Engineer: This site on an HTH hxlR-type domain-containing protein from Bacillota mixes greasy, valine-rich strands and a loop with charged side chains and helical surface. How can a nanobody satisfy both kinds of chemistry?

The target is: MNEQTGGDENGKENAGASICEVLQILGAKWALLVLEGLLKGPQRFNQLQRNLAIVKTQSLTDTLRHLEKNGLVHREVFVTVPVTVEYSLTDKGKEFQIALMEMEKWVQKWGNPPAAESAI

The starting nanobody, numbered sequentially along its chain, is: QVQLQESGGGLVQAGESLRLSCAASGGTSSIQLMGWFRQAPGKEREFVASILVKNGKTYAMDFVKGRFTISRDNSKNTLYLQMNSLKPEDTAVYYCAALTAERYSDDEDDLFYWGQGTQVTVSS

Analyst: Each edit offers a clue. All structures and outcomes here are computed, not measured.

Engineer: The first trial is A101V in CDR3, where the binder's Ala101 grazes the target's Arg75.

Analyst: It ranks lower than the starting design. With no reliable pose to inspect, the cause is unclear.

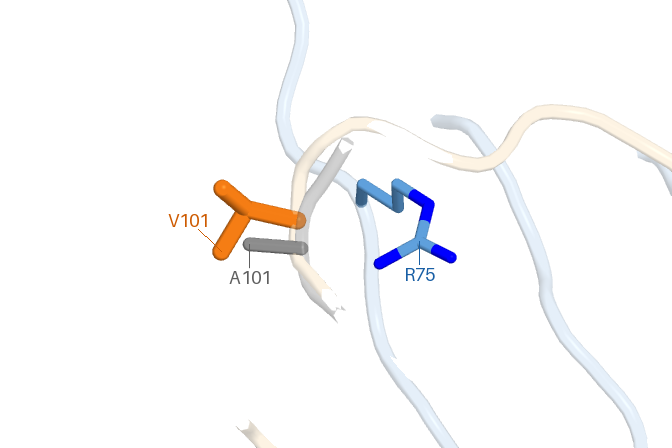
A101V is shown beside Arg75, with the old side chain gray, the new one orange and target residues blue. Dashes in these pictures mark polar contacts in a single prediction; the text counts only contacts that most of the models share.

Engineer: And A101E+S105F? The binder's Ser105 lightly brushes the target's Phe45 and Tyr87.

Analyst: The pair is predicted to be harmful. Its placement is uncertain, and neither edit can be blamed separately.

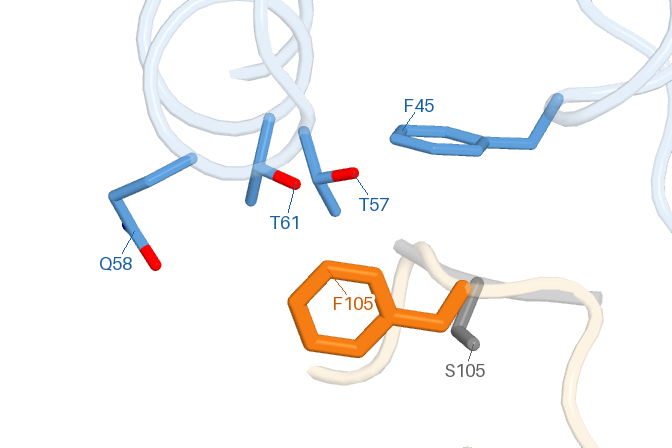
S105F is shown with target Phe45, Thr57, Gln58 and Thr61.

Engineer: What about Y59I in CDR2? Tyr59 rests against the target's Val79 and Val81.

Analyst: This is expected to be a much stronger binder and becomes the best design so far. Ile59 keeps both valines and adds the target's Thr80. A compact, branched hydrocarbon probably fits this loop more closely than a flat ring.

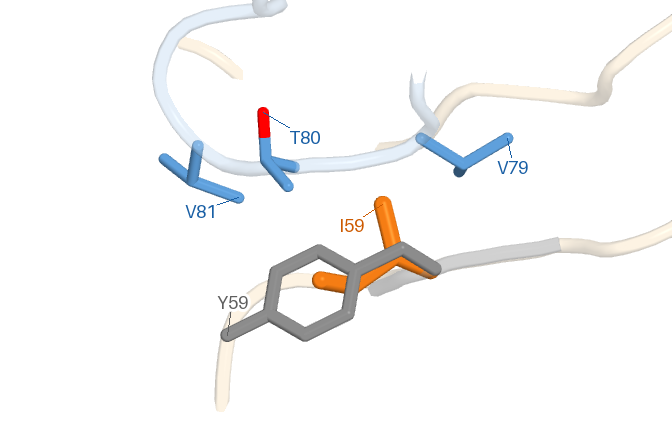
Y59I is shown with target Val79, Thr80 and Val81.

Engineer: Now L33F+T100V. In CDR1, Leu33 touches the target's Val77 and Val79, while in CDR3 the Thr100 backbone hydrogen-bonds to Arg75.

Analyst: The pair is predicted to destabilize the complex greatly. No trustworthy pose emerges, and this trial alone cannot separate the edits.

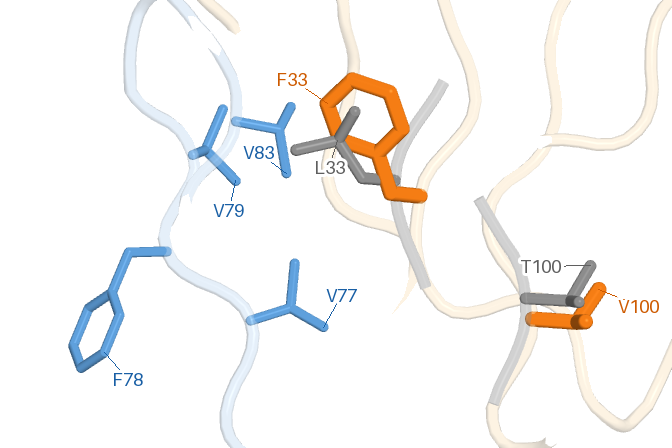
L33F+T100V is shown with target Val77, Phe78, Val79 and Val83.

Engineer: Y104V, in CDR3? Tyr104 contacts the target's Phe45, Thr61, Leu64, Arg65, Arg75 and Tyr87, and hydrogen-bonds to Glu68.

Analyst: It ranks far lower. Valine retains only Phe45, Thr61 and Tyr87. It seems too short to fill this pocket beside the helices, and has no hydroxyl for Glu68.

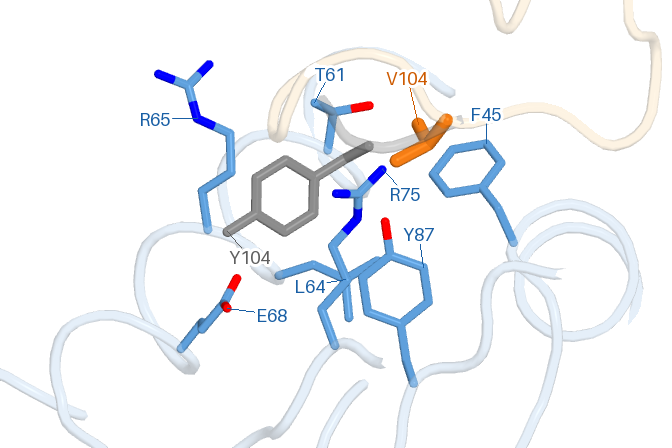
Y104V is shown with target Phe45, Thr61, Leu64, Arg65, Glu68, Arg75 and Tyr87.

Engineer: What does L33F do alone, replacing the leucine against the target's Val77 and Val79?

Analyst: It is predicted to weaken binding sharply, again without a dependable pose. It could therefore account for the earlier pair's result, leaving the effect of T100V unknown.

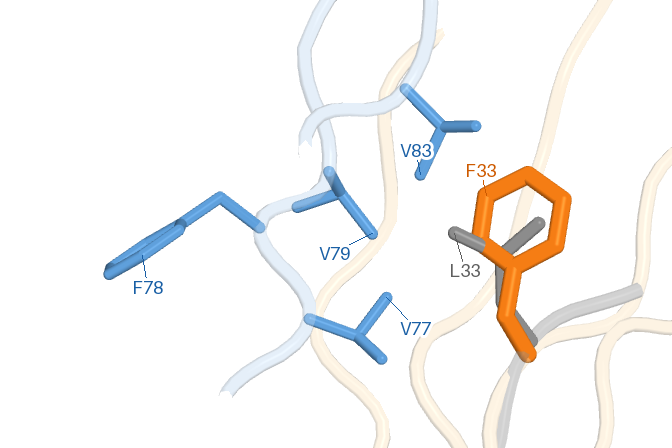
L33F is shown with target Val77, Phe78, Val79 and Val83.

Engineer: Next is Q32E+L111M. In CDR1, Gln32 hydrogen-bonds to the target's Arg75 and touches Val77. In CDR3, Leu111 lies against the target's Val85.

Analyst: The pair is predicted to be helpful, and both edits join the best design so far. Glu32 keeps Val77 and forms a salt bridge with Arg75, while Met111 only skims Val83 and Val85. Charge pairing is a plausible reason, but neither edit is tested alone.

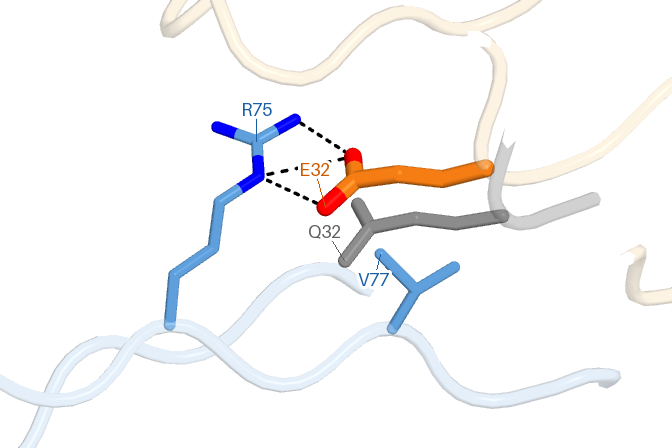
Q32E is shown with target Arg75 and Val77.

Engineer: And L33Y? Leu33 now sits against the target's Val77 and Val83.

Analyst: This is expected to be a weaker binder. Tyr33 keeps both and reaches Val79, but the binder's Leu52 loses that valine. Given the phenylalanine result too, rings may crowd this spot.

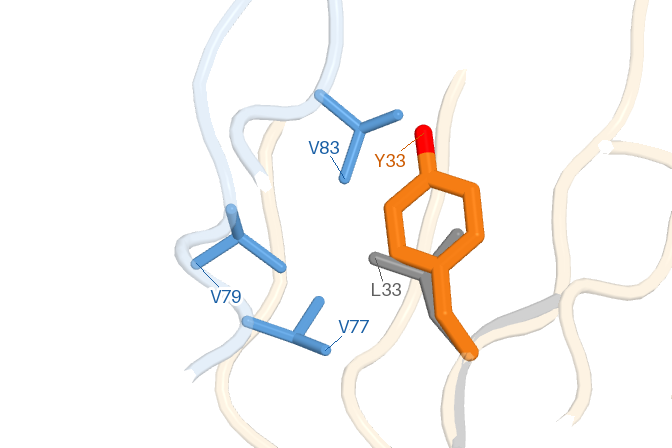
L33Y is shown with target Val77, Val79 and Val83.

Engineer: How about D106E in CDR3? Asp106 currently forms a salt bridge with the target's Arg44, and touches Phe45 and Asn46, hydrogen-bonding to their backbone.

Analyst: It is predicted to stabilize the complex and enters the best design so far. Glu106 preserves those interactions and also nestles against Arg44. The extra methylene probably lets the same charge settle more comfortably.

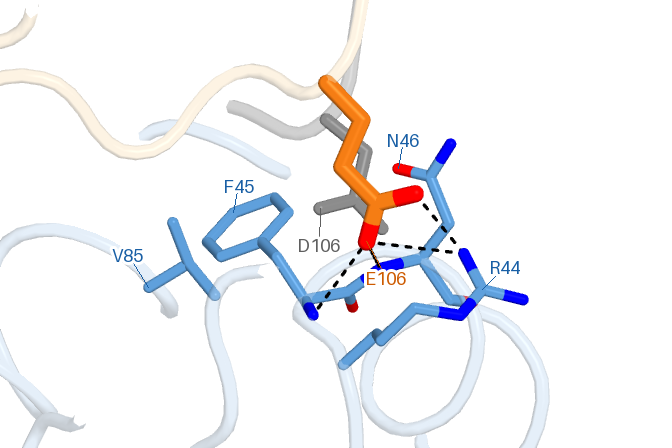
D106E is shown with target Arg44, Phe45, Asn46 and Val85.

Engineer: Then Y104T+E106D, changing the tyrosine in the pocket and the glutamate paired with the target's Arg44?

Analyst: It ranks much lower. Thr104 hydrogen-bonds to the target's Thr61 and touches Phe45, but leaves the remaining pocket. Asp106 lacks the salt bridge and the bond to Phe45's backbone. Both shortenings probably contribute.

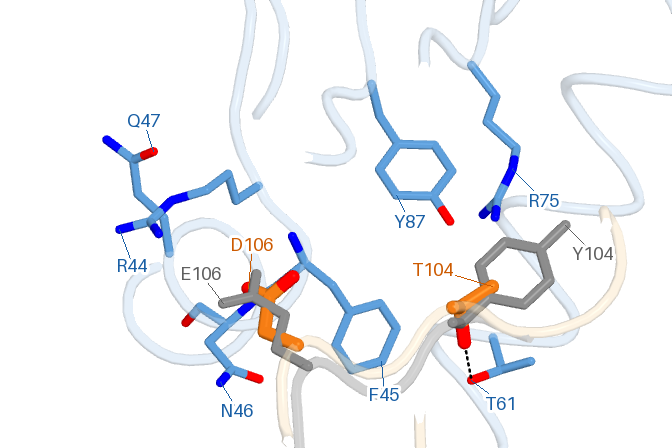
Y104T+E106D is shown with target Arg44, Phe45, Asn46, Gln47, Thr61, Arg75 and Tyr87.

Engineer: What of Y104E+E106L, replacing that same pocket ring and Arg44 partner?

Analyst: This is predicted to be very harmful. Glu104 only grazes the target's Thr61 and Arg65, while Leu106 moves against Phe45, Thr61, Leu64 and Tyr87. The binder's Glu102 and Arg103 lose their backbone hydrogen bonds. CDR3 appears to shift, putting leucine into a greasy pocket that suits a charge poorly.

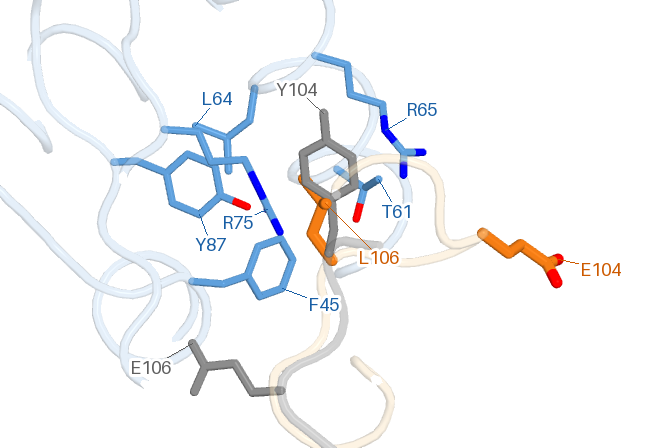
Y104E+E106L is shown with target Phe45, Thr61, Leu64, Arg65, Arg75 and Tyr87, the old binder overlaid on the new pose.

Engineer: F112W? Phe112, in CDR3, leans on the target's Val83.

Analyst: It is expected to be a far weaker binder. Trp112 still meets Val83, but contacts shift elsewhere, with the binder's Glu32, Tyr104 and Glu106 losing packing against Arg75, Glu68 and Arg44 respectively. The larger ring may nudge the interface, though the contacts do not fully explain so large a drop.

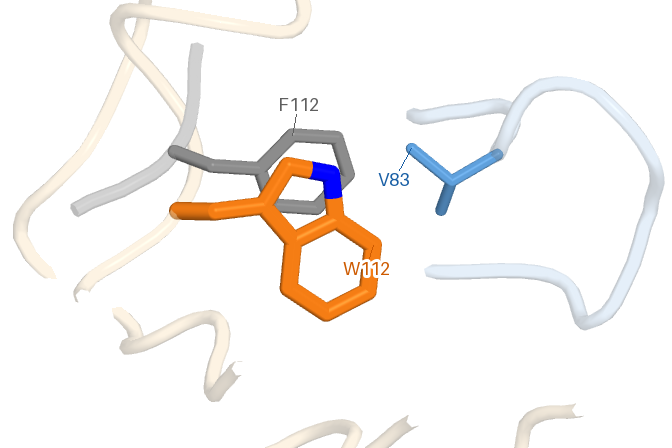
F112W is shown with target Val83.

Engineer: And I59P, where Ile59 meets the target's Val79, Thr80 and Val81?

Analyst: The design ranks far lower and cannot be placed reliably. Proline constrains the backbone and lacks an amide hydrogen, so it may distort this stretch of CDR2.

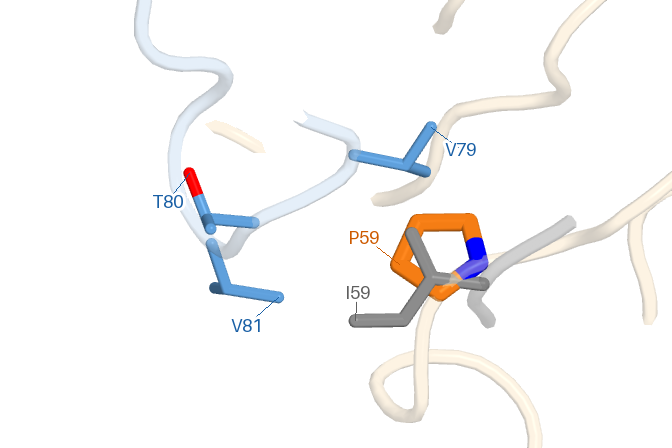
I59P is shown with target Val79, Thr80 and Val81.

Engineer: Consider K54H+Y104E. Lys54, in CDR2, forms a salt bridge with the target's Glu76, and Tyr104 occupies the pocket by Glu68.

Analyst: The pair is predicted to weaken binding greatly, and the pose is uncertain. Histidine is mostly uncharged, and Glu104 might repel Glu68, but their shares are unknown.

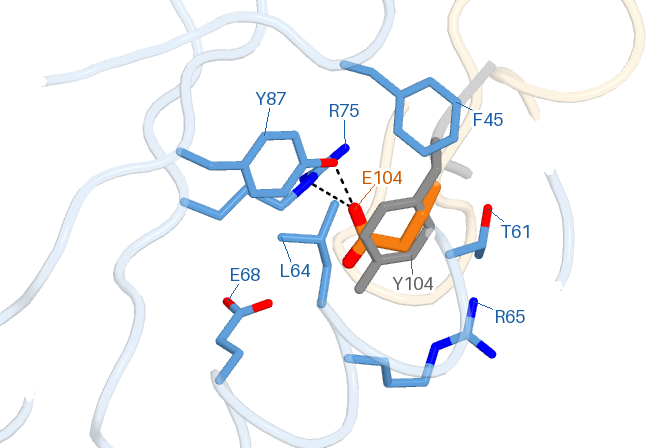
Y104E is shown with target Phe45, Thr61, Leu64, Arg65, Glu68, Arg75 and Tyr87.

Engineer: What about E106K, reversing the charge that engages the target's Arg44 and the backbone of Phe45 and Asn46?

Analyst: It is predicted to destabilize the complex severely. Lys106 touches the target's Phe45 and Thr57, with the salt bridge and backbone bonds gone. A positive charge likely suits neither arginine nor backbone amide hydrogens.

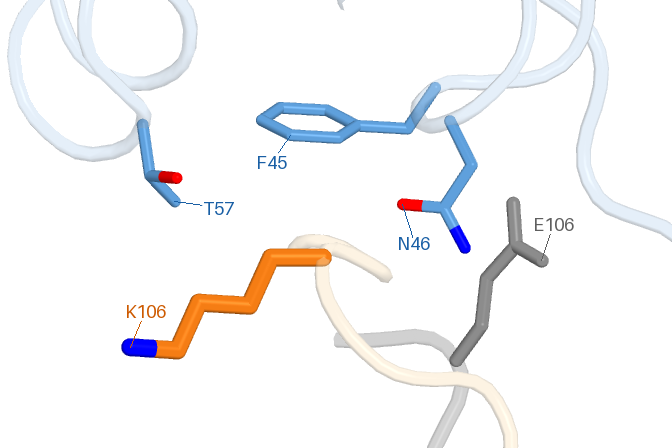
E106K is shown with target Phe45, Asn46 and Thr57, the old binder overlaid on the new pose.

Engineer: And L52V+Y104H? Leu52, in CDR2, spans the target's Val77 and Val79, while Tyr104 reaches Leu64, Arg65 and Glu68 in its pocket.

Analyst: This ranks much lower. Val52 keeps only Val79. His104 touches Phe45, Thr61 and Tyr87 and hydrogen-bonds to Arg75 and Tyr87, but misses Leu64, Arg65 and Glu68. Lost reach at either position could be responsible.

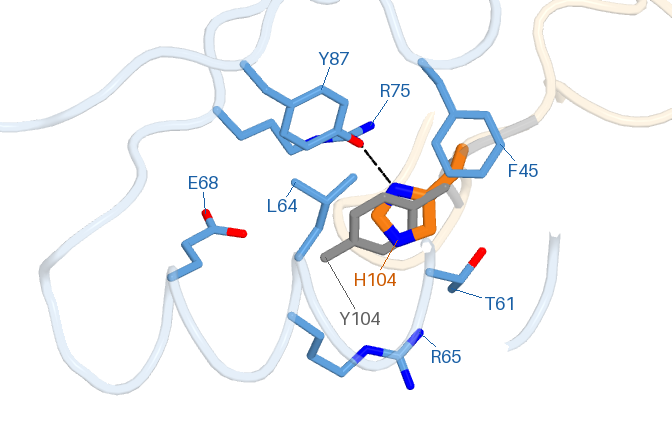
Y104H is shown with target Phe45, Thr61, Leu64, Arg65, Glu68, Arg75 and Tyr87.

Engineer: T58S? Thr58, in CDR2, just brushes the target's Val79.

Analyst: It is predicted to be harmless, ranking about the same, and is not carried forward. Ser58 makes the same faint contact, so the methyl group probably matters little.

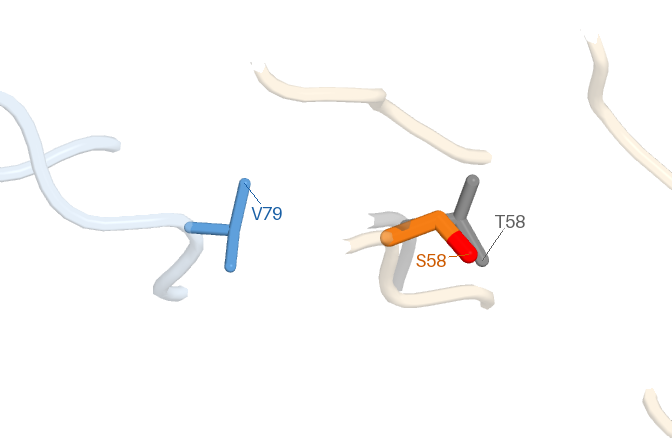
T58S is shown with target Val79.

Engineer: Which design comes out best overall?

Analyst: The one carrying Q32E+Y59I+D106E+L111M. It ranks far higher than the start, with a confidently predicted interface.

Its sequence is: QVQLQESGGGLVQAGESLRLSCAASGGTSSIELMGWFRQAPGKEREFVASILVKNGKTIAMDFVKGRFTISRDNSKNTLYLQMNSLKPEDTAVYYCAALTAERYSEDEDDMFYWGQGTQVTVSS

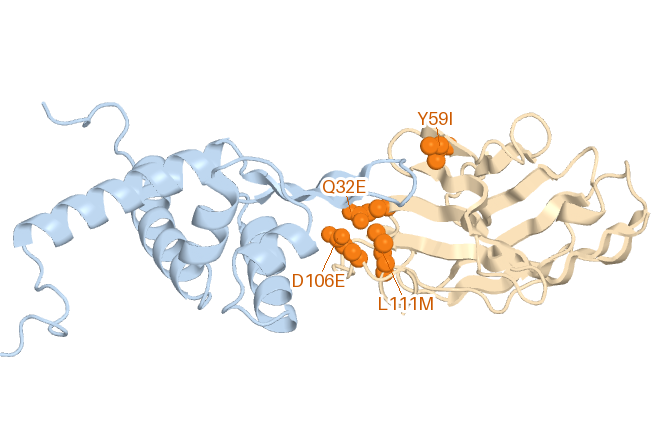
The final complex is shown with the target pale blue, the binder pale orange and side chains differing from the start as orange spheres.

Engineer: So what does this target want from a binder?

Analyst: The predictions favor closely fitted hydrophobic side chains along the target's valines: the binder's Ile59 against the Val79 to Val81 loop, with Leu33 and Phe112 near Val83. They favor Tyr104 in the pocket, offering both a ring and a hydroxyl for the target's Glu68, and Glu106 against Arg44 and the neighboring backbone. The binder's Glu32 and Lys54 complement the target's Arg75 and Glu76, though their individual value is untested.

In the binder, the predictions argue against aromatic rings at 33, proline at 59, valine at 101, smaller or acidic residues at 104, a positive charge at 106 and tryptophan at 112.